The binder covers a surface of the ABM domain-containing protein from Listeria grayi where strands meet helices and loops. This surface mixes aromatic and aliphatic side chains with basic residues and exposed backbone. A 78-residue minibinder lies against it, mainly through its first and third helices.

Target sequence: MRTIKLKNKTASYKLETDDSTVYRINAGTADQSFNCIDREGVLPDVQSFAVLNYIYVAVGQEAAFEKRFLGRSRRLSENKGFLAIRVLRPEQSRHYIIITWWEEEADFHAWQASTSYQKTHQKRATDKGLDHQNQVVDRTKSYHLGFQSKGGM

Starting binder: SREERVLVYAGSLIFLLNQGASDEEIAAAIRAIREAVNNDVEELAEVLAAVLEAVEENERNREKYGDRPLKKLLGEDQ

Predicted structure:
């Protein structure tokens, strides 16, 4: 089991993992367990920048969400500074957590700002209220947070 | 240190909020933290202030980025 400390200006968590399937987030009194269903890259063992995407998946839509995610383009490694991704299925809650690691925070922001040459945006923008027709993910209950990530203890 | 404890306790509440915990679960966590800080009102206030800042940052991020981070992960934003 390996421990990664995740810290920002408001929170400190410990991520405990076998770097395979088992992931636990120790958030003080809120200890939550996850199963990793998809991964790319090597978990960093030096200081890096981690982003946790909390994704609320509607009851009964878990398989649809996982299939859509597993079918994604595997092009994250083409971005400067990308280190790893882990897709975590919850055991106790409704939120999947997708963690990405980057060499620096600026690399994450550059990736977010970048323009994809894929044409999927035009095919998938079908609802005036953003994601109201997307019954798989509830965007109003989904968040992302950045952390300084440091392995070892 | 007190600073590190505040981050751990605030992180606990922030995590629960981000996971959609019920009002009762949040209240229980606040009571547990109050006991853990031995009713130190200043330390408890620091914890809650950090939680409020995180909630406000979540809202700012949602307004600024919308669903773009998830769409980029799925390859659906372009």
């Amino acid at each position: 089991m390996r421990t990664i400390k995740l810290k920002n200006k408001t929170a400190s968590y410990k991520l405990e993992t076998d770097d395979s399937t088992v992931y636990r987030i120790n958030a003080g009194t809120a200890d939550q367990s996850f199963n990793c269903i998809d991964r790319e890259g090597v978990l960093p063992d030096v200081q890096s920048f981690a982003v946790l995407n909390y994704i609320y998946v509607a009851v009964g839509q878990e398989a649809a969400f996982e299939k859509r995610f597993l079918g994604r383009s595997r092009r994250l490694s083409e971005n400067k500074g990308f280190l790893a991704i882990r897709v975590l299925r919850p055991e106790q809650s409704r939120h999947y957590i997708i963690i990405t690691w980057w060499e620096e925070e600026a690399d994450f922001h550059a990736w977010q700002a970048s323009t994809s040459y894929q044409k999927t945006h035009q095919k998938r923008a079908t609802d005036k209220g953003l994601d109201h027709q997307n019954q798989v993910v509830d965007r109003t209950k989904s968040y992302h947070l950045g952390f300084q990530s440091k392995g070892g203890m | 240190s007190r600073e590190e404890r505040v981050l751990v306790y605030a992180g606990s509440l922030i995590f629960l909020l981000n996971q959609g915990a019920s009002d009762e679960e949040i209240a229980a966590a606040i009571r547990a933290i109050r006991e853990a800080v031995n009713n130190d009102v200043e330390e408890l206030a620091e914890v809650l202030a950090a939680v409020l800042e995180a909630v406000e940052e979540n809202e700012r991020n949602r307004e600024k980025y919308g669903d773009r981070p998830l769409k980029k992960l799925l390859g659906e934003d372009q």

Every structure and outcome here is computed, with no assay behind it. Each design is made from the working design, the best so far, and compared with it. Edits come in pairs, so neither can take sole credit or blame. Edited positions always belong to the binder.

## Design 1: positions 7 and 76

Editing leucine 7 to isoleucine and glutamate 76 to serine makes the binder much less sticky in the prediction. Leu7 lies against the target's Lys7, Thr10 and Ala11 and forms a backbone hydrogen bond with its Ser12. Isoleucine, branched nearer the backbone, keeps only Ala11. Serine gives up Glu76's salt bridge to target Arg68. Either loss could matter, and both edits are dropped.

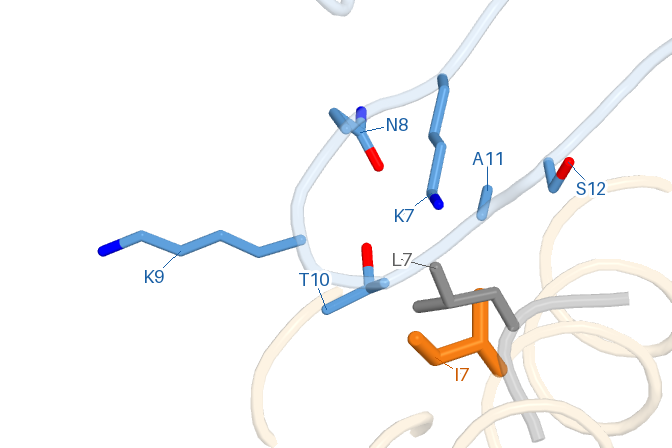
Leucine 7 to isoleucine near target Lys7, Thr10, Ala11 and Ser12, with the old side chain gray, the new one orange and target residues blue. Here and below, any dashes link polar atoms that lie close in one sampled model; the description keeps to bonds found in a majority of the models.

## Design 2: positions 11 and 62

Next come glycine 11 to leucine and arginine 62 to alanine. The predicted verdict is a large loss, with no reliable placement of the binder. In the working design, Gly11's backbone hydrogen-bonds to target Tyr13, and Arg62 rests on target Tyr143. Leucine may crowd a close approach, while alanine removes most of arginine's reach. Neither is kept.

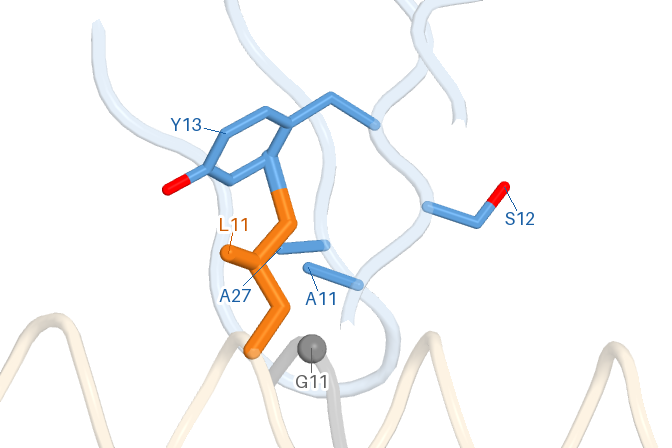
Glycine 11 to leucine near target Ala11, Ser12, Tyr13 and Ala27.

## Design 3: positions 18 and 77

With asparagine 18 to isoleucine and aspartate 77 to asparagine, we'd expect binding on par with the working design's. Ile18 keeps asparagine's contacts with target Tyr54 and Tyr143 but loses the backbone hydrogen bond to target His95. Nonpolar contact with the rings may compensate. Asp77 only grazes the target, so it has little to lose. The working design stays.

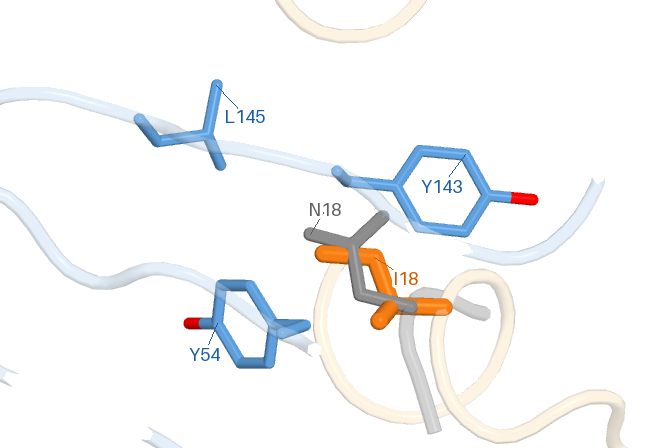
Asparagine 18 to isoleucine near target Tyr54, Tyr143 and Leu145.

## Design 4: positions 61 and 68

Asparagine 61 to aspartate and arginine 68 to valine leave the modelled binder far less sticky. Asp61 loses asparagine's contact with target His144. Binder Arg68 hydrogen-bonds to the target backbone at Gln112 and Ser114, which valine's side chain cannot do. Val68 sits instead by target Asn53, Ile55 and Ser142 through His144, and helix 1 loses hydrogen bonds, suggesting a wider disturbance. Both edits are discarded.

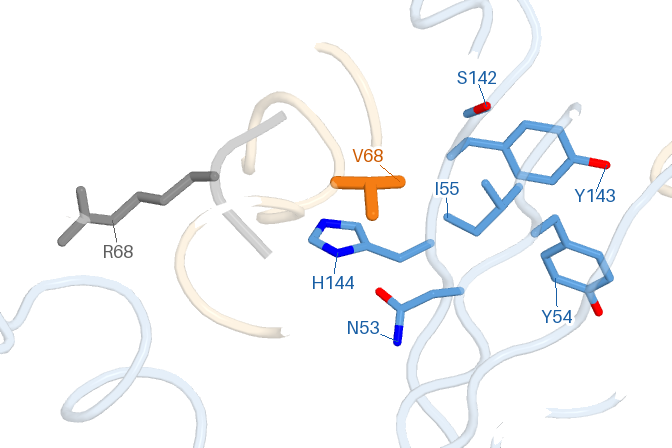
Arginine 68 to valine near target Asn53, Ile55 and Ser142 through His144, with the old binder laid onto the new pose.

## Design 5: positions 14 and 73

For isoleucine 14 to leucine and leucine 73 to phenylalanine, the computed verdict is a loss. Leu14 only brushes target Thr10, where isoleucine sits firmly. Phe73 keeps leucine's contacts with target Asn53, Phe69, Ile98 and Trp111 and adds Leu76, Ile85 and Thr100. Touching more need not mean fitting better: the ring may be too bulky for this largely hydrophobic pocket. Neither edit carries forward.

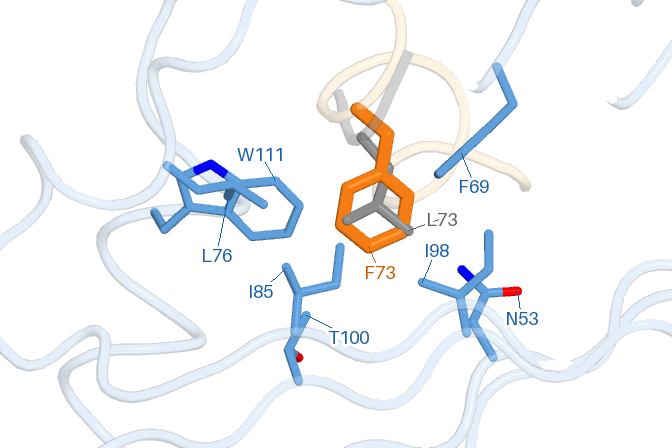
Leucine 73 to phenylalanine among target Phe69, Leu76, Ile85, Ile98 and Trp111.

## Design 6: positions 4 and 69

Glutamate 4 to aspartate and proline 69 to leucine should leave predicted binding about level. Asp4 gains a salt bridge to target Lys7. Leu69 keeps proline's contact with target His144 and trades Gln112 for Phe108 and Trp111. Elsewhere, binder Ser12 loses a hydrogen bond to the backbone of target Thr29, so gains and losses may cancel. The working design is unchanged.

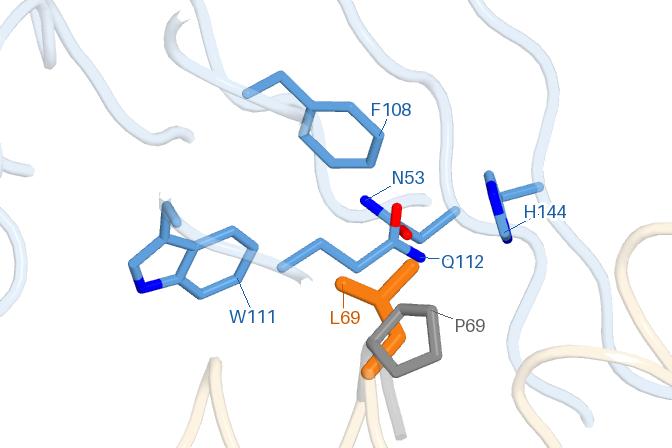
Proline 69 to leucine near target Phe108, Trp111, Gln112 and His144.

## Design 7: positions 18 and 66

Asparagine 18 to leucine and glycine 66 to methionine make the binder stickier in the prediction. Leu18 keeps only target Tyr143. Where glycine hardly reaches the target, Met66 lies against Ile55, Ser142 and Tyr143, plausibly filling empty space with a flexible nonpolar chain. Binder Gln19 also gains hydrogen bonds to target His95 and Tyr143, although binder Phe15 leaves target Tyr13. This becomes the working design.

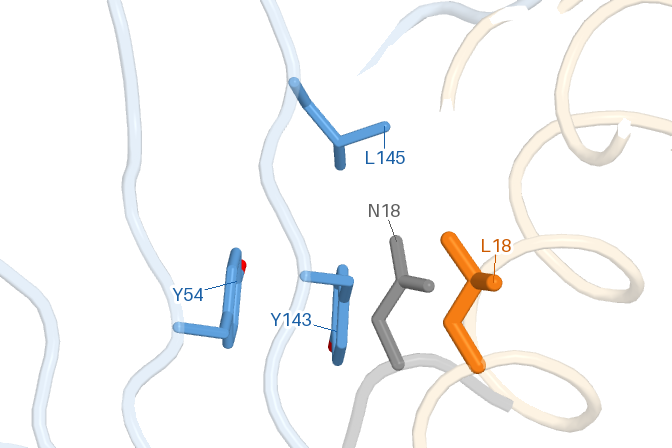
Asparagine 18 to leucine beside target Tyr54, Tyr143 and Leu145.

## Design 8: positions 7 and 15

Now take leucine 7 to glutamate and phenylalanine 15 to glutamate. The predicted verdict is neutral. Glu7 gives up leucine's close contacts and merely skims target Lys9 and Thr10. Glu15 keeps target Ala27, loses Ala30 and Gln32, and hydrogen-bonds to Tyr13. The binder shifts, bringing its Ile14 onto target Tyr143, which may offset the losses. Neither edit is adopted.

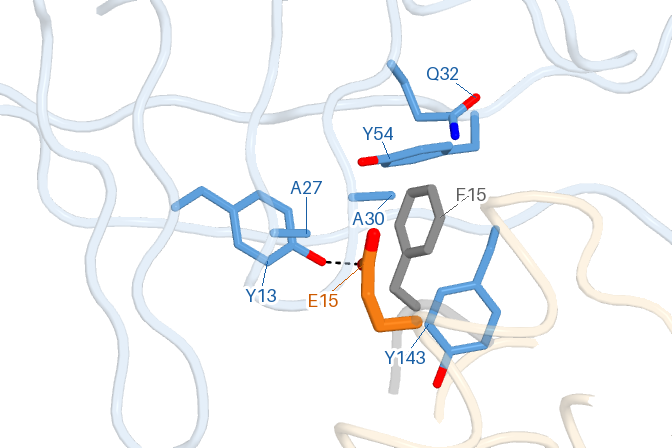
Phenylalanine 15 to glutamate near target Tyr13, Ala27, Ala30 and Gln32.

## Design 9: positions 54 and 72

With alanine 54 to lysine and lysine 72 to glutamate, we'd expect far weaker binding, and no convincing pose emerges. Ala54 sits against target Thr10, where a long charged chain may not fit. Lys72 lies along target Trp111 and Gln112 and hydrogen-bonds to Ser114 and nearby backbone. Glutamate reverses the charge and cannot donate those bonds. Both edits are dropped.

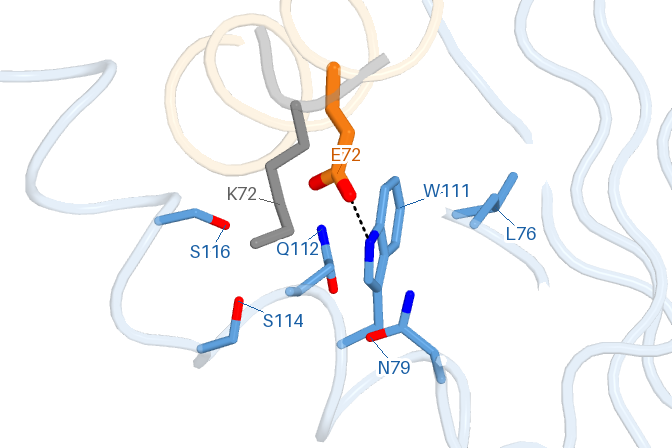
Lysine 72 to glutamate near target Trp111, Gln112 and Ser114.

## Design 10: positions 70 and 74

Leucine 70 to phenylalanine and leucine 74 to phenylalanine render the modelled binder much less sticky. Phe70 keeps target Ile55 and adds Val137, while Phe74 keeps target Arg68 and Phe69 and adds Phe65. However, binder Gln19 and Asn58 lose hydrogen bonds to target His95 and His144, respectively. The larger rings may push the binder out of position, and the leucines stay.

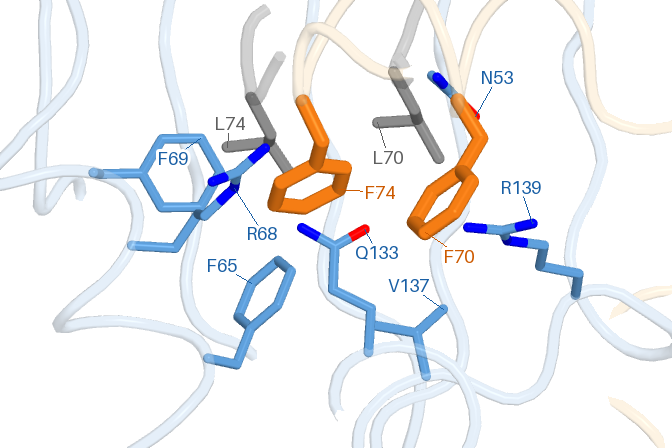
Leucines 70 and 74 to phenylalanine near target Phe65, Arg68, Phe69 and Val137.

## Design 11: positions 76 and 78

For glutamate 76 to methionine and glutamine 78 to methionine, the computed verdict is a loss. Glu76 is by now only loosely in touch with the target, and Met76 settles on target Arg68. Met78 loses glutamine's contact with target Arg72. The pose moves and binder Asn58 loses its hydrogen bonds with target His144, perhaps outweighing the new contact. Neither edit is kept.

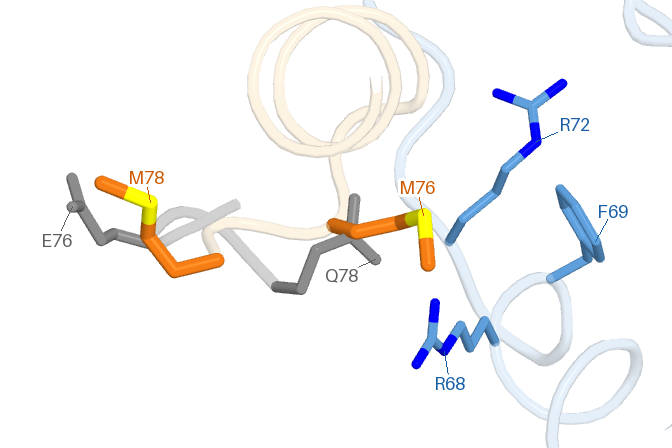
Glutamate 76 and glutamine 78 to methionine near target Arg68, Phe69 and Arg72, with the old binder laid onto the new pose.

## Design 12: positions 57 and 76

With glutamate 57 to aspartate and glutamate 76 to asparagine, we'd expect stronger binding. Asp57, like the glutamate, only grazes target His144. Asn76 replaces loose contacts with a hydrogen bond to the backbone of target Ser73, a good match for a neutral amide. Binder Leu7 also gains contact with target Ser12. These small changes may explain the gain, and both edits join the working design.

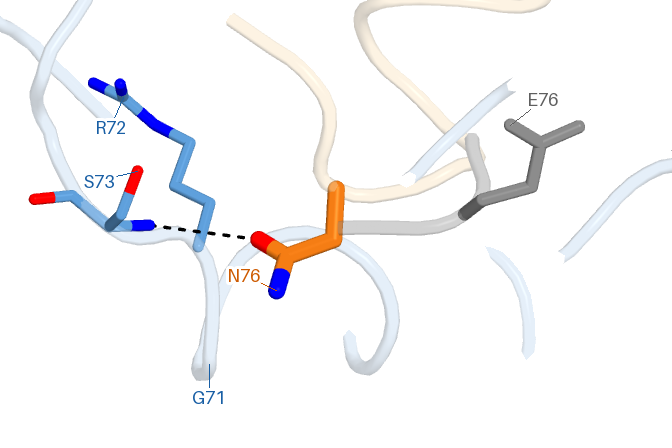
Glutamate 76 to asparagine near target Gly71, Arg72 and Ser73, with the old binder laid onto the new pose.

## Design 13: positions 15 and 73

Phenylalanine 15 to histidine and leucine 73 to isoleucine make the binder stickier in the prediction. His15 keeps target Ala27, Ala30 and Gln32 with a smaller, more polar ring. Ile73 retains target Ile85 and Trp111 but lets go of Leu76 and Ile98. These local contacts do not explain the gain, though new side-chain hydrogen bonds from binder Asp57 and Asn58 to target His144 might. Both edits carry forward.

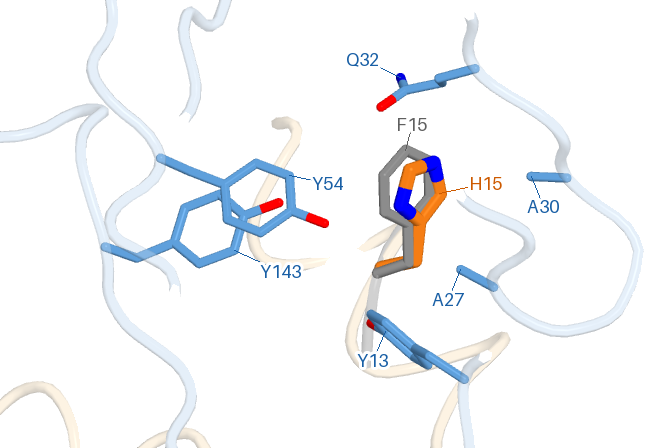
Phenylalanine 15 to histidine near target Ala27, Ala30 and Gln32.

## Design 14: positions 53 and 66

Next are glutamate 53 to phenylalanine and methionine 66 to leucine. The predicted verdict is a large loss. Phe53 forfeits glutamate's salt bridge to target Lys9 and hardly meets Thr10. Met66 lies along target Ser142, Tyr143 and His144, but Leu66 finds no lasting contact as the binder shifts. Nonpolar character alone seems insufficient here, although the missing salt bridge could also drive the shift. Both edits are discarded.

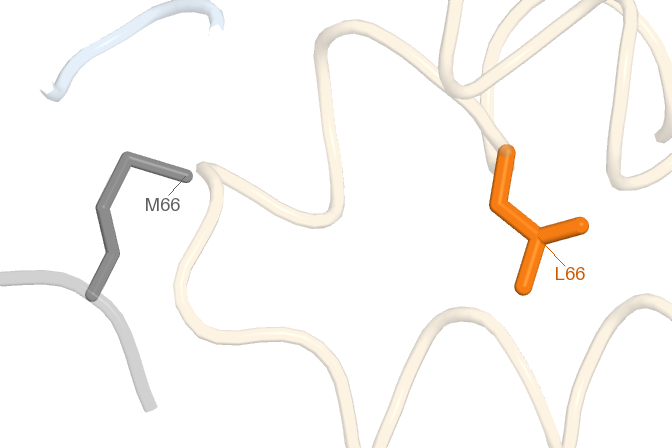
Methionine 66 to leucine, with the old binder laid onto the new pose and no target residue close enough to draw.

## Design 15: positions 58 and 71

With asparagine 58 to threonine and lysine 71 to valine, we'd expect much weaker binding. Val71 removes a positive charge near target Lys119 and touches target Leu130, which looks favorable. But the shorter Thr58 keeps only target Tyr143, losing asparagine's hydrogen bonds to His144, and binder Asp57 loses its bond there too. That broken network is a plausible cause. The working design stands.

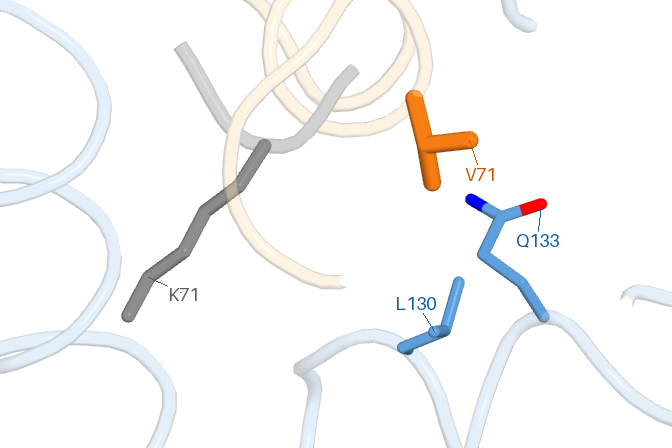
Lysine 71 to valine near target Leu130 and Gln133, with the old binder laid onto the new pose.

## Design 16: positions 18 and 66

Leucine 18 to threonine and methionine 66 to glutamate leave the modelled binder far less sticky. Thr18 keeps target Tyr143 and regains Tyr54 and the backbone hydrogen bond to His95. Glu66 loses all of methionine's steady contacts, perhaps because a charged group is costly to bury there. The pose shifts, and binder Gln19 loses hydrogen bonds to target Gln32 and His95. Neither edit is kept.

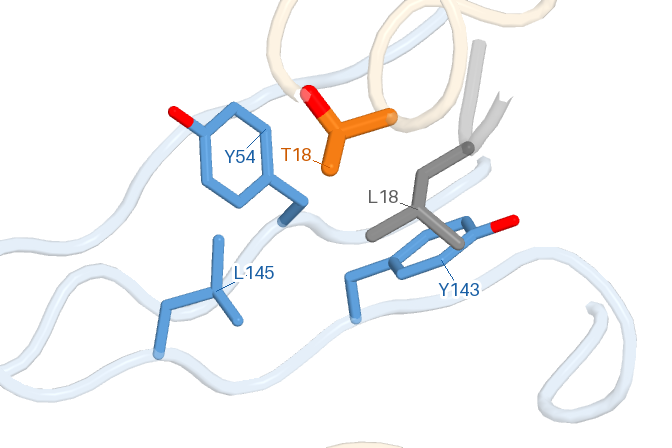
Leucine 18 to threonine near target Tyr54, Tyr143 and Leu145.

## What this target wants

Design 13 is the best overall. It differs from the start at His15, Leu18, Asp57, Met66, Ile73 and Asn76, and is predicted to bind far better, with a confidently modelled interface.

Final binder: SREERVLVYAGSLIHLLLQGASDEEIAAAIRAIREAVNNDVEELAEVLAAVLEAVEDNERNREKYMDRPLKKILGNDQ

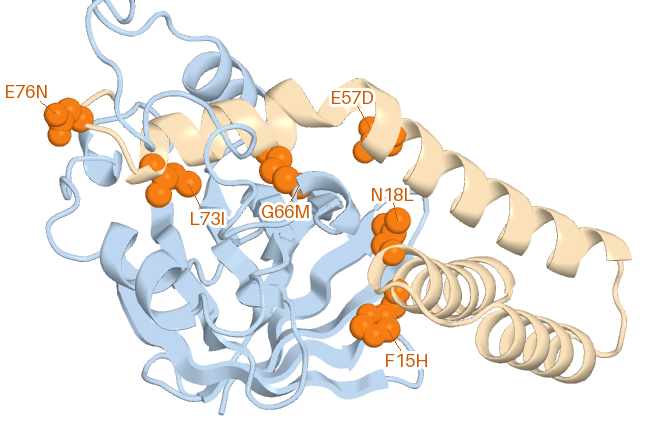
The final complex, with the target pale blue, the binder pale orange and side chains that differ from the start as orange spheres.

On helix 3, the predictions favor methionine at 66 along target Ser142 to His144, with Asp57 and Asn58 hydrogen-bonding to His144. They favor aliphatic side chains at 70, 73 and 74, facing target Ile55, Ile85, Trp111 and Phe69. Binder Arg68 and Lys72 supply long hydrogen-bond donors toward target Gln112 and Ser114, while binder Glu53 pairs with target Lys9. Binder Tyr65, never edited, spans target Val51, Phe108, His109 and His144.

On helix 1, the favored arrangement has glycine at 11 beside target Tyr13, histidine at 15 over target Ala27 and Ala30, leucine at 18 on target Tyr143, and Gln19 as a hydrogen-bonding partner. In the tail, asparagine at 76 belongs to a favorable pair, though its bond to target Ser73 does not persist in the final model.

The predictions argue against phenylalanine at 70, 73 or 74, long side chains at 11 or 54, replacing Met66, and removing the polar groups at 53, 58, 68 or 72. Each warning rests on paired edits, but together they suggest that this surface favors a close fit and intact hydrogen bonds over added bulk.